User: The target is a PDZ domain-containing protein from Rhizobium.

Target sequence: MLALATLQRLQSDSDAFGRAEGAFVGSLSDPSKASVAGLTPGDVIVSVDQKLVNSPEMVVDLARKDKNLLLLGIFRDGHVRFLVVK

Starting minibinder: MKKKKKSKSEVLEDLRIAAKLFLKRFKKFEKAARKNPSAAARRQLRQLERFFRELRRNMLEALRA

Computed backbone of the complex, before any changes:
Amino acid sequence: MLALATLQRLQSDSDAFGRAEGAFVGSLSDPSKASVAGLTPGDVIVSVDQKLVNSPEMVVDLARKDKNLLLLGIFRDGHVRFLVVK
Amino acid sequence: MKKKKKSKSEVLEDLRIAAKLFLKRFKKFEKAARKNPSAAARRQLRQLERFFRELRRNMLEALRA
């Protein structure tokens, strides 16, 4: 579901306070399942299916499961928002 | 062709799906915690509570739009 997005490791002293860890979205194909769900470059993925993630590898691992839906928690504009990728 | 934000209805449907997934995870946690109540189980519960607070905030924002 996230195959058309580039993900990058956050630096430990990033501006994502309380969310210093996660997977930064560097680029995203448009249209894609992720972009239709509302994901944008600049978002930081902080959870996948309600499991906290601190690396792109964790996101890929959790997204790889056989699922019809993927629930992302993303940090944007100082807050966590939830996006459903179908 | 316009690229628009999701409608209020679409956002609420997504949050309904998130709530269903939350309940599924909560059921798994409850079953495990009943079998082995521990400090690890209490930490897991706090994580679930944090997720629920964020979910509620997202719902309130969607209703204000």
């Amino acid at each position: 579901m996230l195959a058309l997005a580039t993900l990058q490791r956050l630096q430990s002293d990033s501006d994502a306070f309380g969310r210093a860890e996660g997977a930064f979205v560097g680029s995203l194909s448009d249209p894609s399942k992720a972009s239709v769900a509302g994901l944008t470059p600049g978002d930081v993925i902080v959870s996948v299916d309600q499991k906290l993630v601190n690396s792109p590898e964790m996101v890929v691992d959790l997204a790889r499961k056989d699922k019809n839906l993927l629930l992302l928690g993303i940090f944007r504009d100082g807050h966590v928002r939830f996006l459903v990728v179908k | 062709m316009k690229k628009k934000k999701k409608s209020k209805s679409e956002v609420l449907e997504d949050l309904r799906i998130a709530a269903k997934l939350f309940l599924k995870r909560f059921k798994k946690f409850e079953k495990a915690a009943r079998k082995n109540p521990s400090a690890a189980a209490r930490r897991q519960l706090r994580q679930l509570e944090r997720f629920f607070r964020e979910l509620r905030r997202n719902m309130l924002e969607a209703l204000r739009a």

Advisor: All structures and binding outcomes here are computed predictions, not measurements.

User: The first trial changes binder Arg25 to Ile, Phe51 to Glu and Glu61 to Asp. On the target, Arg25 hydrogen-bonds to Gln50's backbone, Phe51 touches Gln50, Leu71 and Phe82, and Glu61 pairs with Arg81. What happens?

Advisor: Predicted affinity falls, so the starting design remains the reference. No reliable pose emerges; placing a charge against target Leu71 and Phe82 is one possible cost.

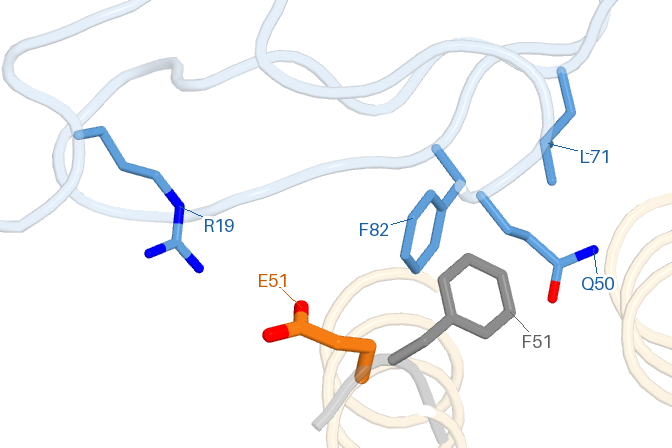
Phe51 to Glu overlaid on the earlier pose near target Leu71 and Phe82, with the old side chain gray, the new orange and target residues blue. These views use one predicted model apiece and draw its polar contacts as dashes; some don't hold up in repeat predictions, and the text doesn't count them.

User: What about Arg25 to Tyr alone, at that contact with target Gln50?

Advisor: Predicted binding is weaker, and the placement uncertain. Tyrosine may be unable to reproduce arginine's hydrogen bond.

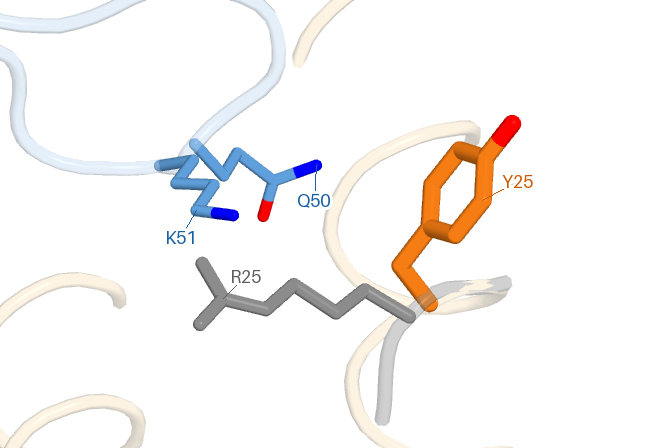
Arg25 to Tyr on the earlier pose, near target Gln50 and Lys51.

User: And Lys6 to Val, Asp14 to Tyr and Leu21 to His? The originals contact target Ala37, Val84, and Gln50 plus Leu71, respectively.

Advisor: Predicted affinity falls, without a dependable pose. Polar histidine might suit target Leu71 poorly, but any of the three could be responsible.

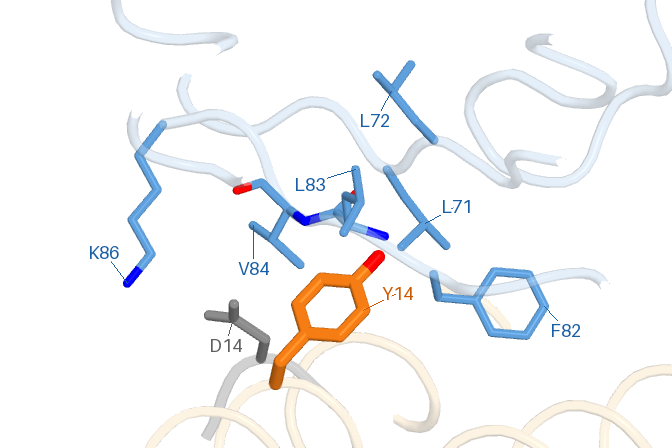
Asp14 to Tyr on the earlier pose, near target Val84 and Lys86.

User: Next come Phe22 to Gln, Phe51 to Trp and Arg57 to His. Phe22 grazes target Gln50, Phe51 meets target Gln50, Leu71 and Phe82, and Arg57 touches target His79.

Advisor: Predicted binding weakens. The arrangement is too uncertain for contacts to explain why.

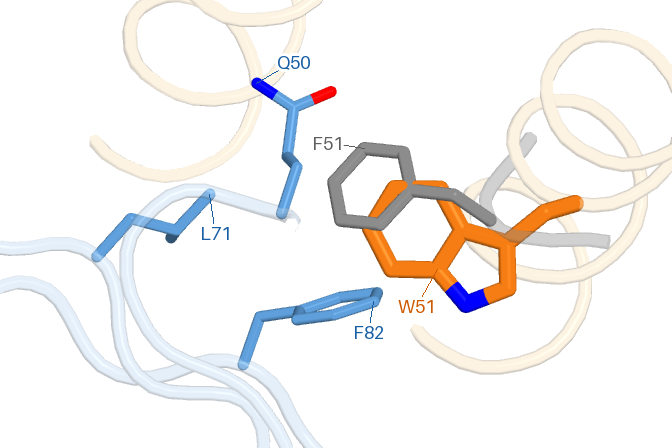
Phe51 to Trp on the earlier pose, near target Gln50, Leu71 and Phe82.

User: How about Asn58 to Val, in the second helix? Asn58 hydrogen-bonds to the backbone of target Val80 and Phe82.

Advisor: Predicted affinity falls, and the binder finds no clear position. Valine's side chain cannot form those bonds, a likely cause.

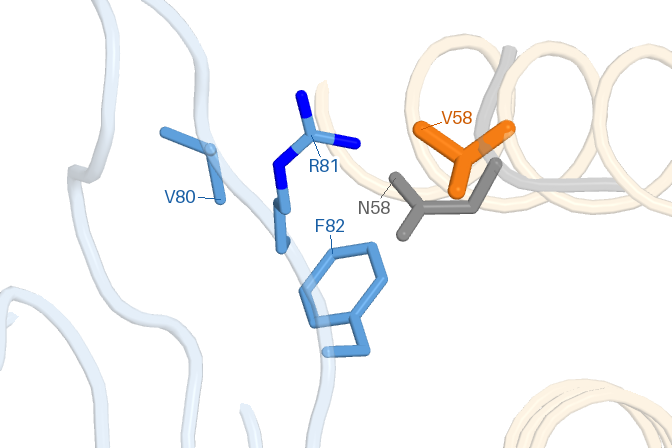
Asn58 to Val on the earlier pose, near target Val80, Arg81 and Phe82.

User: Suppose we change that Asn58 to Gln, along with Arg57 to His beside target His79?

Advisor: Predicted affinity rises, making this the reference. Gln58 bonds to target Phe82's backbone and lies against Arg81 and Phe82, while His57 has no steady contact. Binder Asp14 gains a salt bridge to target Lys86 and binder Phe22 gains packing, though binder Phe51 and Glu54 lose some. The longer amide may let the helices settle differently.

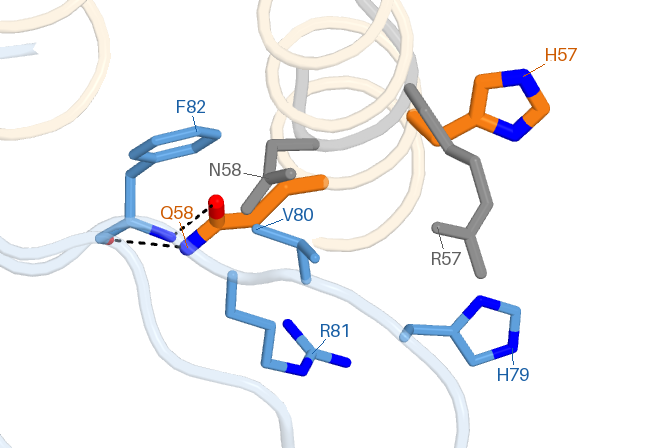
Asn58 to Gln and Arg57 to His, with target His79 through Phe82.

User: What of Leu48 to Phe and Glu54 to Tyr, where the originals touch target Gln50 and Val80, respectively?

Advisor: Predicted binding is far weaker, with no trustworthy pose. Two added rings might crowd the interface.

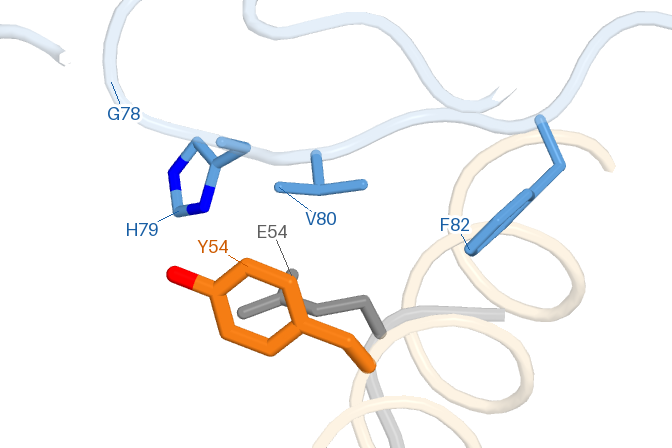
Glu54 to Tyr on the earlier pose, near target His79, Val80 and Phe82.

User: Consider Ala41 to Lys, Glu54 to Ala and Gln58 to Asn. Ala41 has no steady contact, Glu54 touches target Val80, and Gln58 holds target Arg81 and Phe82.

Advisor: Predicted affinity falls. Asn58 regains both backbone bonds and Ala54 meets target Val80 and Phe82, so contacts offer no clear explanation. The result fits a preference for Gln58 without isolating it.

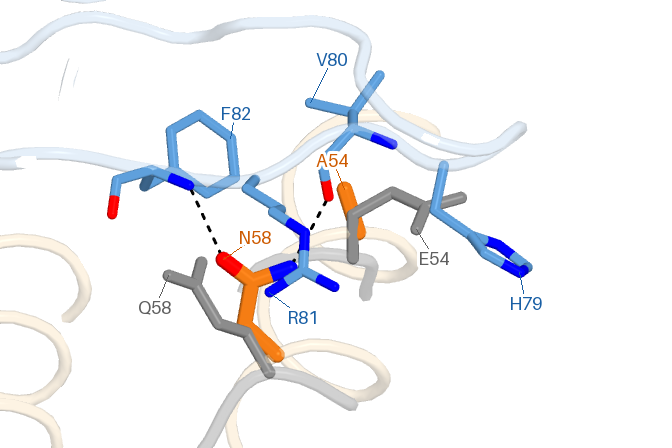
Gln58 to Asn and Glu54 to Ala, with target Val80, Arg81 and Phe82.

User: And Asp14 to Gln, Phe22 to His and Glu54 to Met? On the target, Asp14 contacts Val84 and Lys86, Phe22 touches Gln50, Leu71 and Phe82, and Glu54 meets Val80.

Advisor: Predicted affinity falls sharply, leaving the pose unresolved. Losing the salt bridge and making a hydrophobic contact more polar could both contribute.

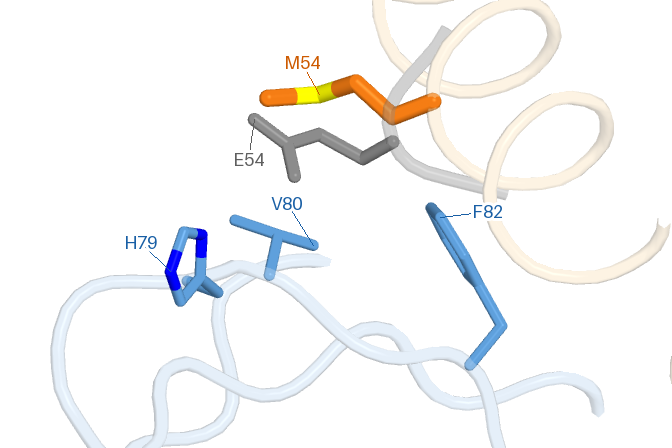
Glu54 to Met on the earlier pose, near target His79, Val80 and Phe82.

User: What about Asp14 to Ser and Arg25 to Leu? Asp14 pairs with target Lys86; Arg25 touches target Gln50, near the target's similarly charged Lys51.

Advisor: Predicted binding is much weaker, with no reliable placement. Any relief of repulsion seems outweighed, perhaps by removal of Asp14's charge.

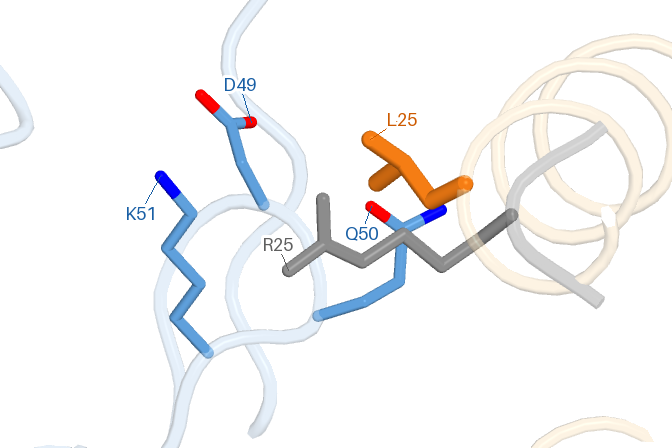
Arg25 to Leu on the earlier pose, near target Asp49, Gln50 and Lys51.

User: Next are Ala19 to Gly, Phe51 to Trp and Phe52 to Leu. Only Phe51 has steady contacts, with target Ser47, Leu52 and Phe82.

Advisor: Predicted binding is stronger, and all three enter the reference. Trp51 keeps those contacts and adds target Gln50. Binder Glu54 gains a hydrogen bond to target His79, while binder Ala18 and Phe22 leave target Leu71. The broader ring plausibly helps, though it is not tested alone here and earlier belonged to a losing combination.

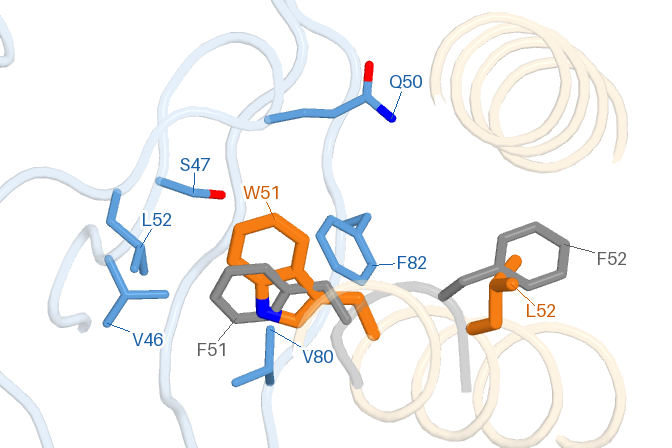
Phe51 to Trp and Phe52 to Leu, with target Ser47, Gln50, Leu52 and Phe82.

User: Then what does Trp51 to Leu alone do at that patch?

Advisor: Predicted affinity falls. Leu51 keeps the same partners and adds target Phe17, but hydrogen bonds to target Gln50 and His79 disappear elsewhere. Tryptophan's bulk may support a better fit.

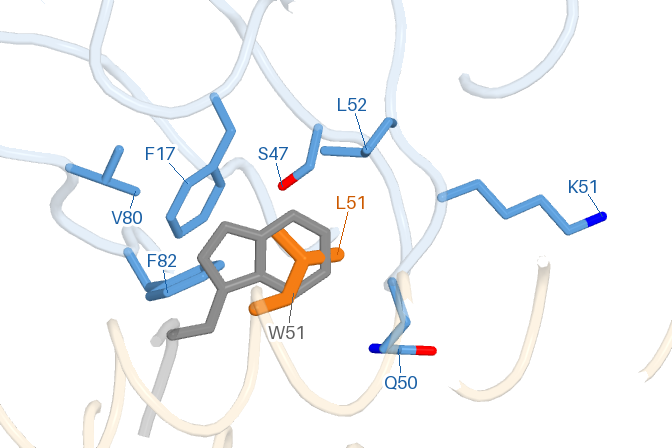
Trp51 to Leu, with target Phe17, Ser47, Gln50, Leu52 and Phe82.

User: And Arg25 to Gln, where arginine rests against target Gln50?

Advisor: Predicted affinity is essentially unchanged, and the reference keeps Arg25. Gln25 makes the same contact, suggesting the charge is dispensable here.

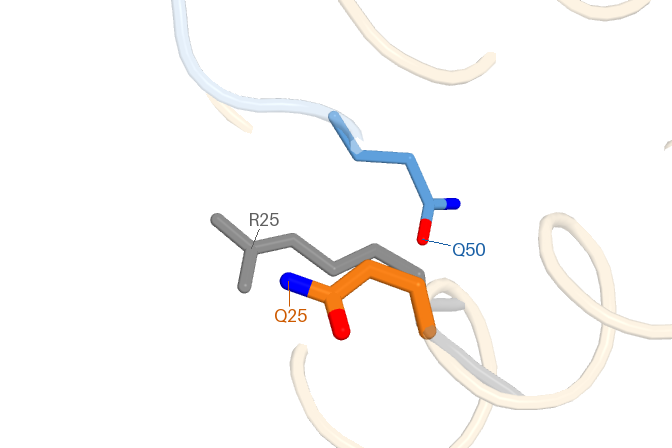
Arg25 to Gln, with target Gln50.

User: How about Asp14 to Ser, Leu21 to Val and Gln58 to Glu? On the target, Asp14 contacts Val84 and Lys86, Leu21 contacts Gln50 and Leu71, and Gln58 contacts Arg81 and Phe82.

Advisor: Predicted affinity drops steeply, and no convincing pose remains. Serine cannot form the salt bridge, and valine may be too short for target Leu71.

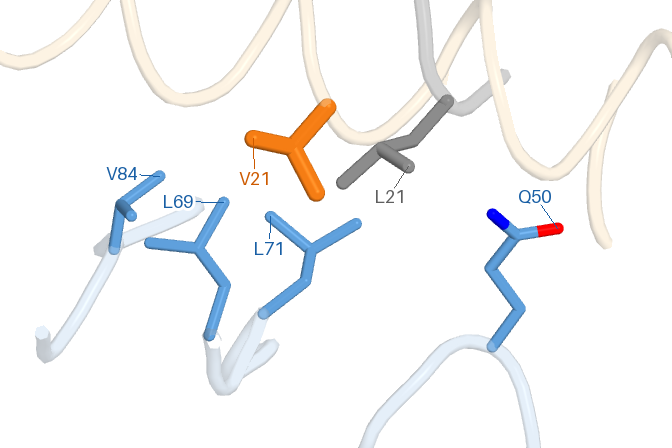
Leu21 to Val, with target Gln50, Leu69 and Leu71.

User: What about Glu54 to Lys? Glu54 hydrogen-bonds to target His79 and touches target Val80.

Advisor: Predicted binding is weaker. Lys54 retains only the Val80 contact, so losing the hydrogen-bond acceptor probably matters.

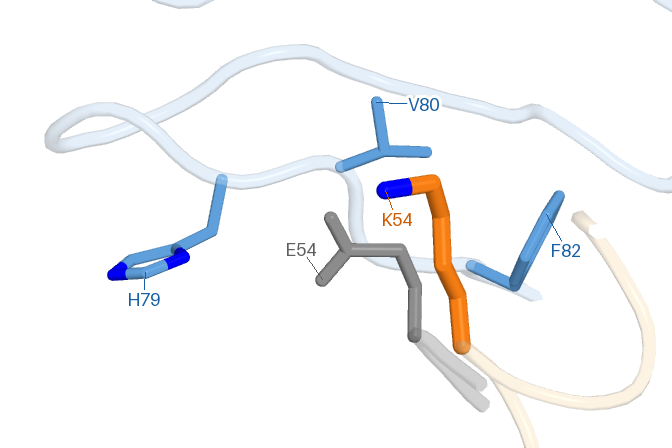
Glu54 to Lys, with target His79 and Val80.

User: And Phe22 to Leu, where the ring lies against target Gln50 and Phe82?

Advisor: Predicted affinity rises, and Leu22 joins the reference. It keeps both contacts, and binder Ala18 returns to target Leu71, although binder Leu21's backbone bond to target Gln50 goes. A smaller hydrophobic side chain may let the first helix sit more snugly.

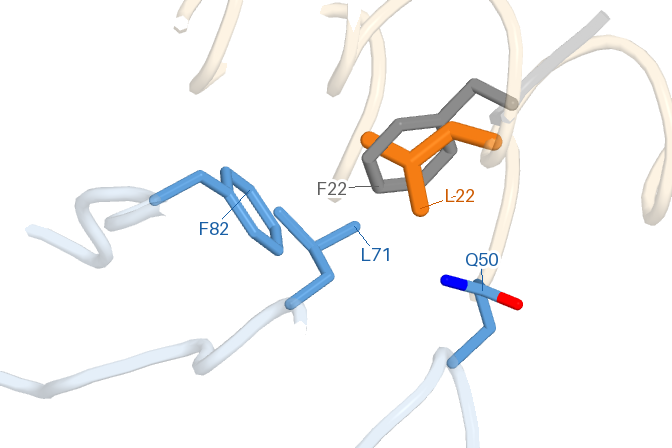
Phe22 to Leu, with target Gln50, Leu71 and Phe82.

User: Consider Met1 to Val and Asp14 to Leu. Met1 brushes target Pro31, while Asp14 contacts target Val84 and Lys86.

Advisor: Predicted binding weakens. Val1 has no steady contact, and Leu14 keeps target Val84 but loses the salt bridge, the likelier cost.

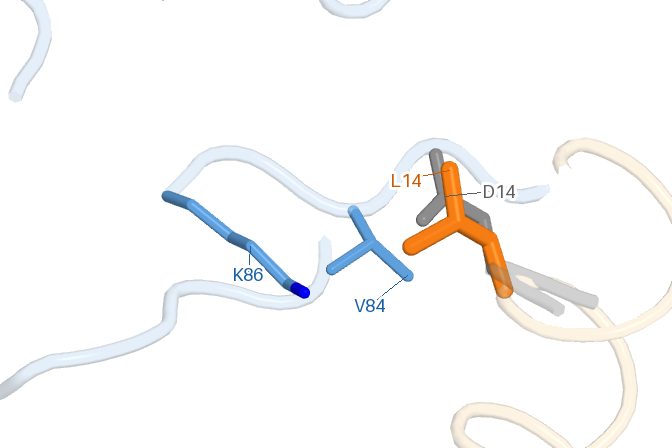
Asp14 to Leu, with target Val84 and Lys86.

User: What of Lys6 to Leu, Leu21 to Ile and Phe29 to Gln? Lys6 skims target Val36, Ala37 and Val84, Leu21 touches target Leu71, and Phe29 has no steady partner.

Advisor: Predicted binding is stronger, so this becomes the reference. Leu6 settles on target Val36, Ile21 and binder Leu22 meet target Leu71, and Gln29 remains unengaged. Binder Arg25 loses a hydrogen bond to target Gln50. Added hydrophobic packing may explain the gain, though no substitution is isolated.

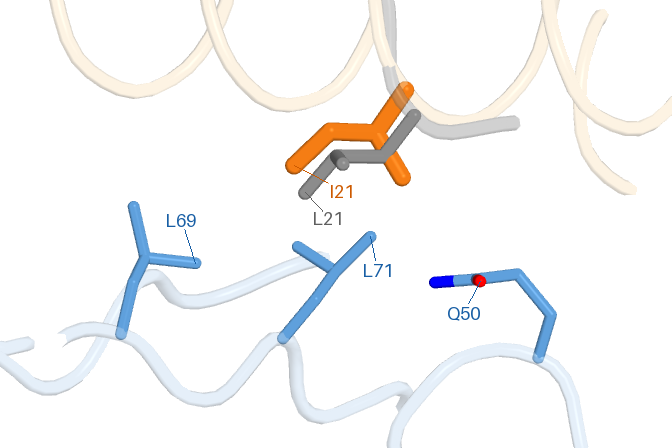
Leu21 to Ile, with target Gln50, Leu69 and Leu71.

User: And Lys2 to Leu, Ile17 to Arg and Leu22 to Tyr? On the target, Lys2 touches Pro31, Ile17 grazes Leu69 and Lys86, and Leu22 meets Leu71 and Phe82.

Advisor: Predicted affinity falls greatly. Leu2 loses its contact, Arg17 approaches target Lys86, Tyr22 adds target Gln50, and binder Glu54's bond and His57's packing with target His79 vanish. Charge repulsion and renewed bulk at position 22 are plausible causes.

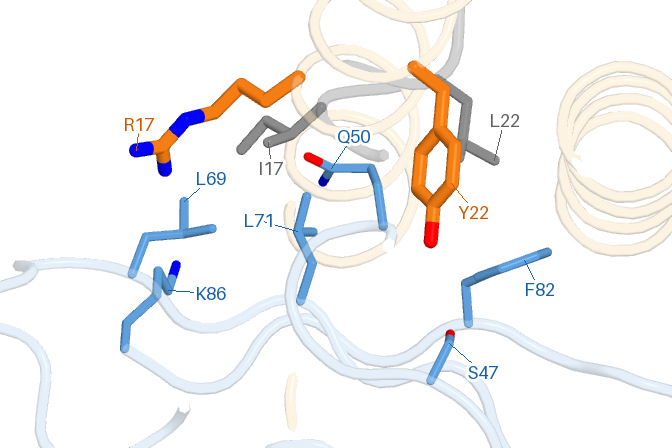
Leu22 to Tyr and Ile17 to Arg, with target Gln50, Leu71, Phe82 and Lys86.

User: Which design is best overall, and what does this target want?

Advisor: The best carries Lys6 to Leu, Ala19 to Gly, Leu21 to Ile, Phe22 to Leu, Phe29 to Gln, Phe51 to Trp, Phe52 to Leu, Arg57 to His and Asn58 to Gln. Its predicted binding is far stronger than the starting design's, with a confidently modelled interface.

Final sequence: MKKKKLSKSEVLEDLRIAGKILLKRFKKQEKAARKNPSAAARRQLRQLERWLRELRHQMLEALRA

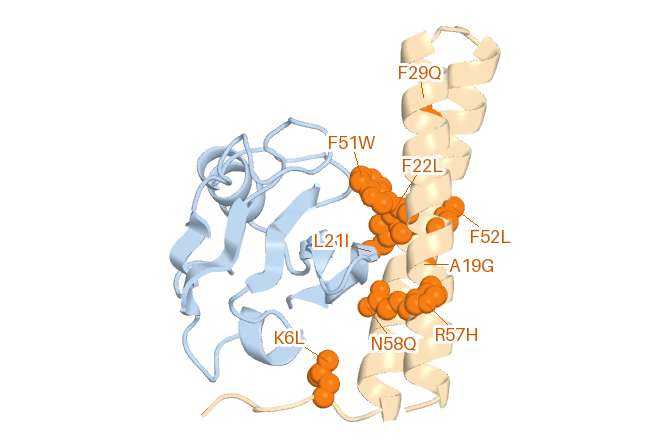
The final complex, with the target pale blue, the binder pale orange and substituted side chains as orange spheres.

The predictions favor a hydrophobic center, with binder Ala18, Ile21, Leu22 and Leu55 covering target Leu71 and Phe82. Size preferences are local: leucine beats phenylalanine at binder position 22, while tryptophan beats leucine at 51. At the edge, binder Leu6 covers target Val36, and either arginine or glutamine at 25 suits target Gln50.

Around that center, they favor polar partners: Asp14 for target Lys86, Glu54 for target His79, Gln58 for target Phe82's backbone, and Glu61 for target Arg81. They disfavor tyrosine at binder position 25, lysine at 54 and valine at 58. Combined substitutions also suggest, less certainly, avoiding the loss of Asp14's charge, polar residues at 22, and positive charge near target Lys86.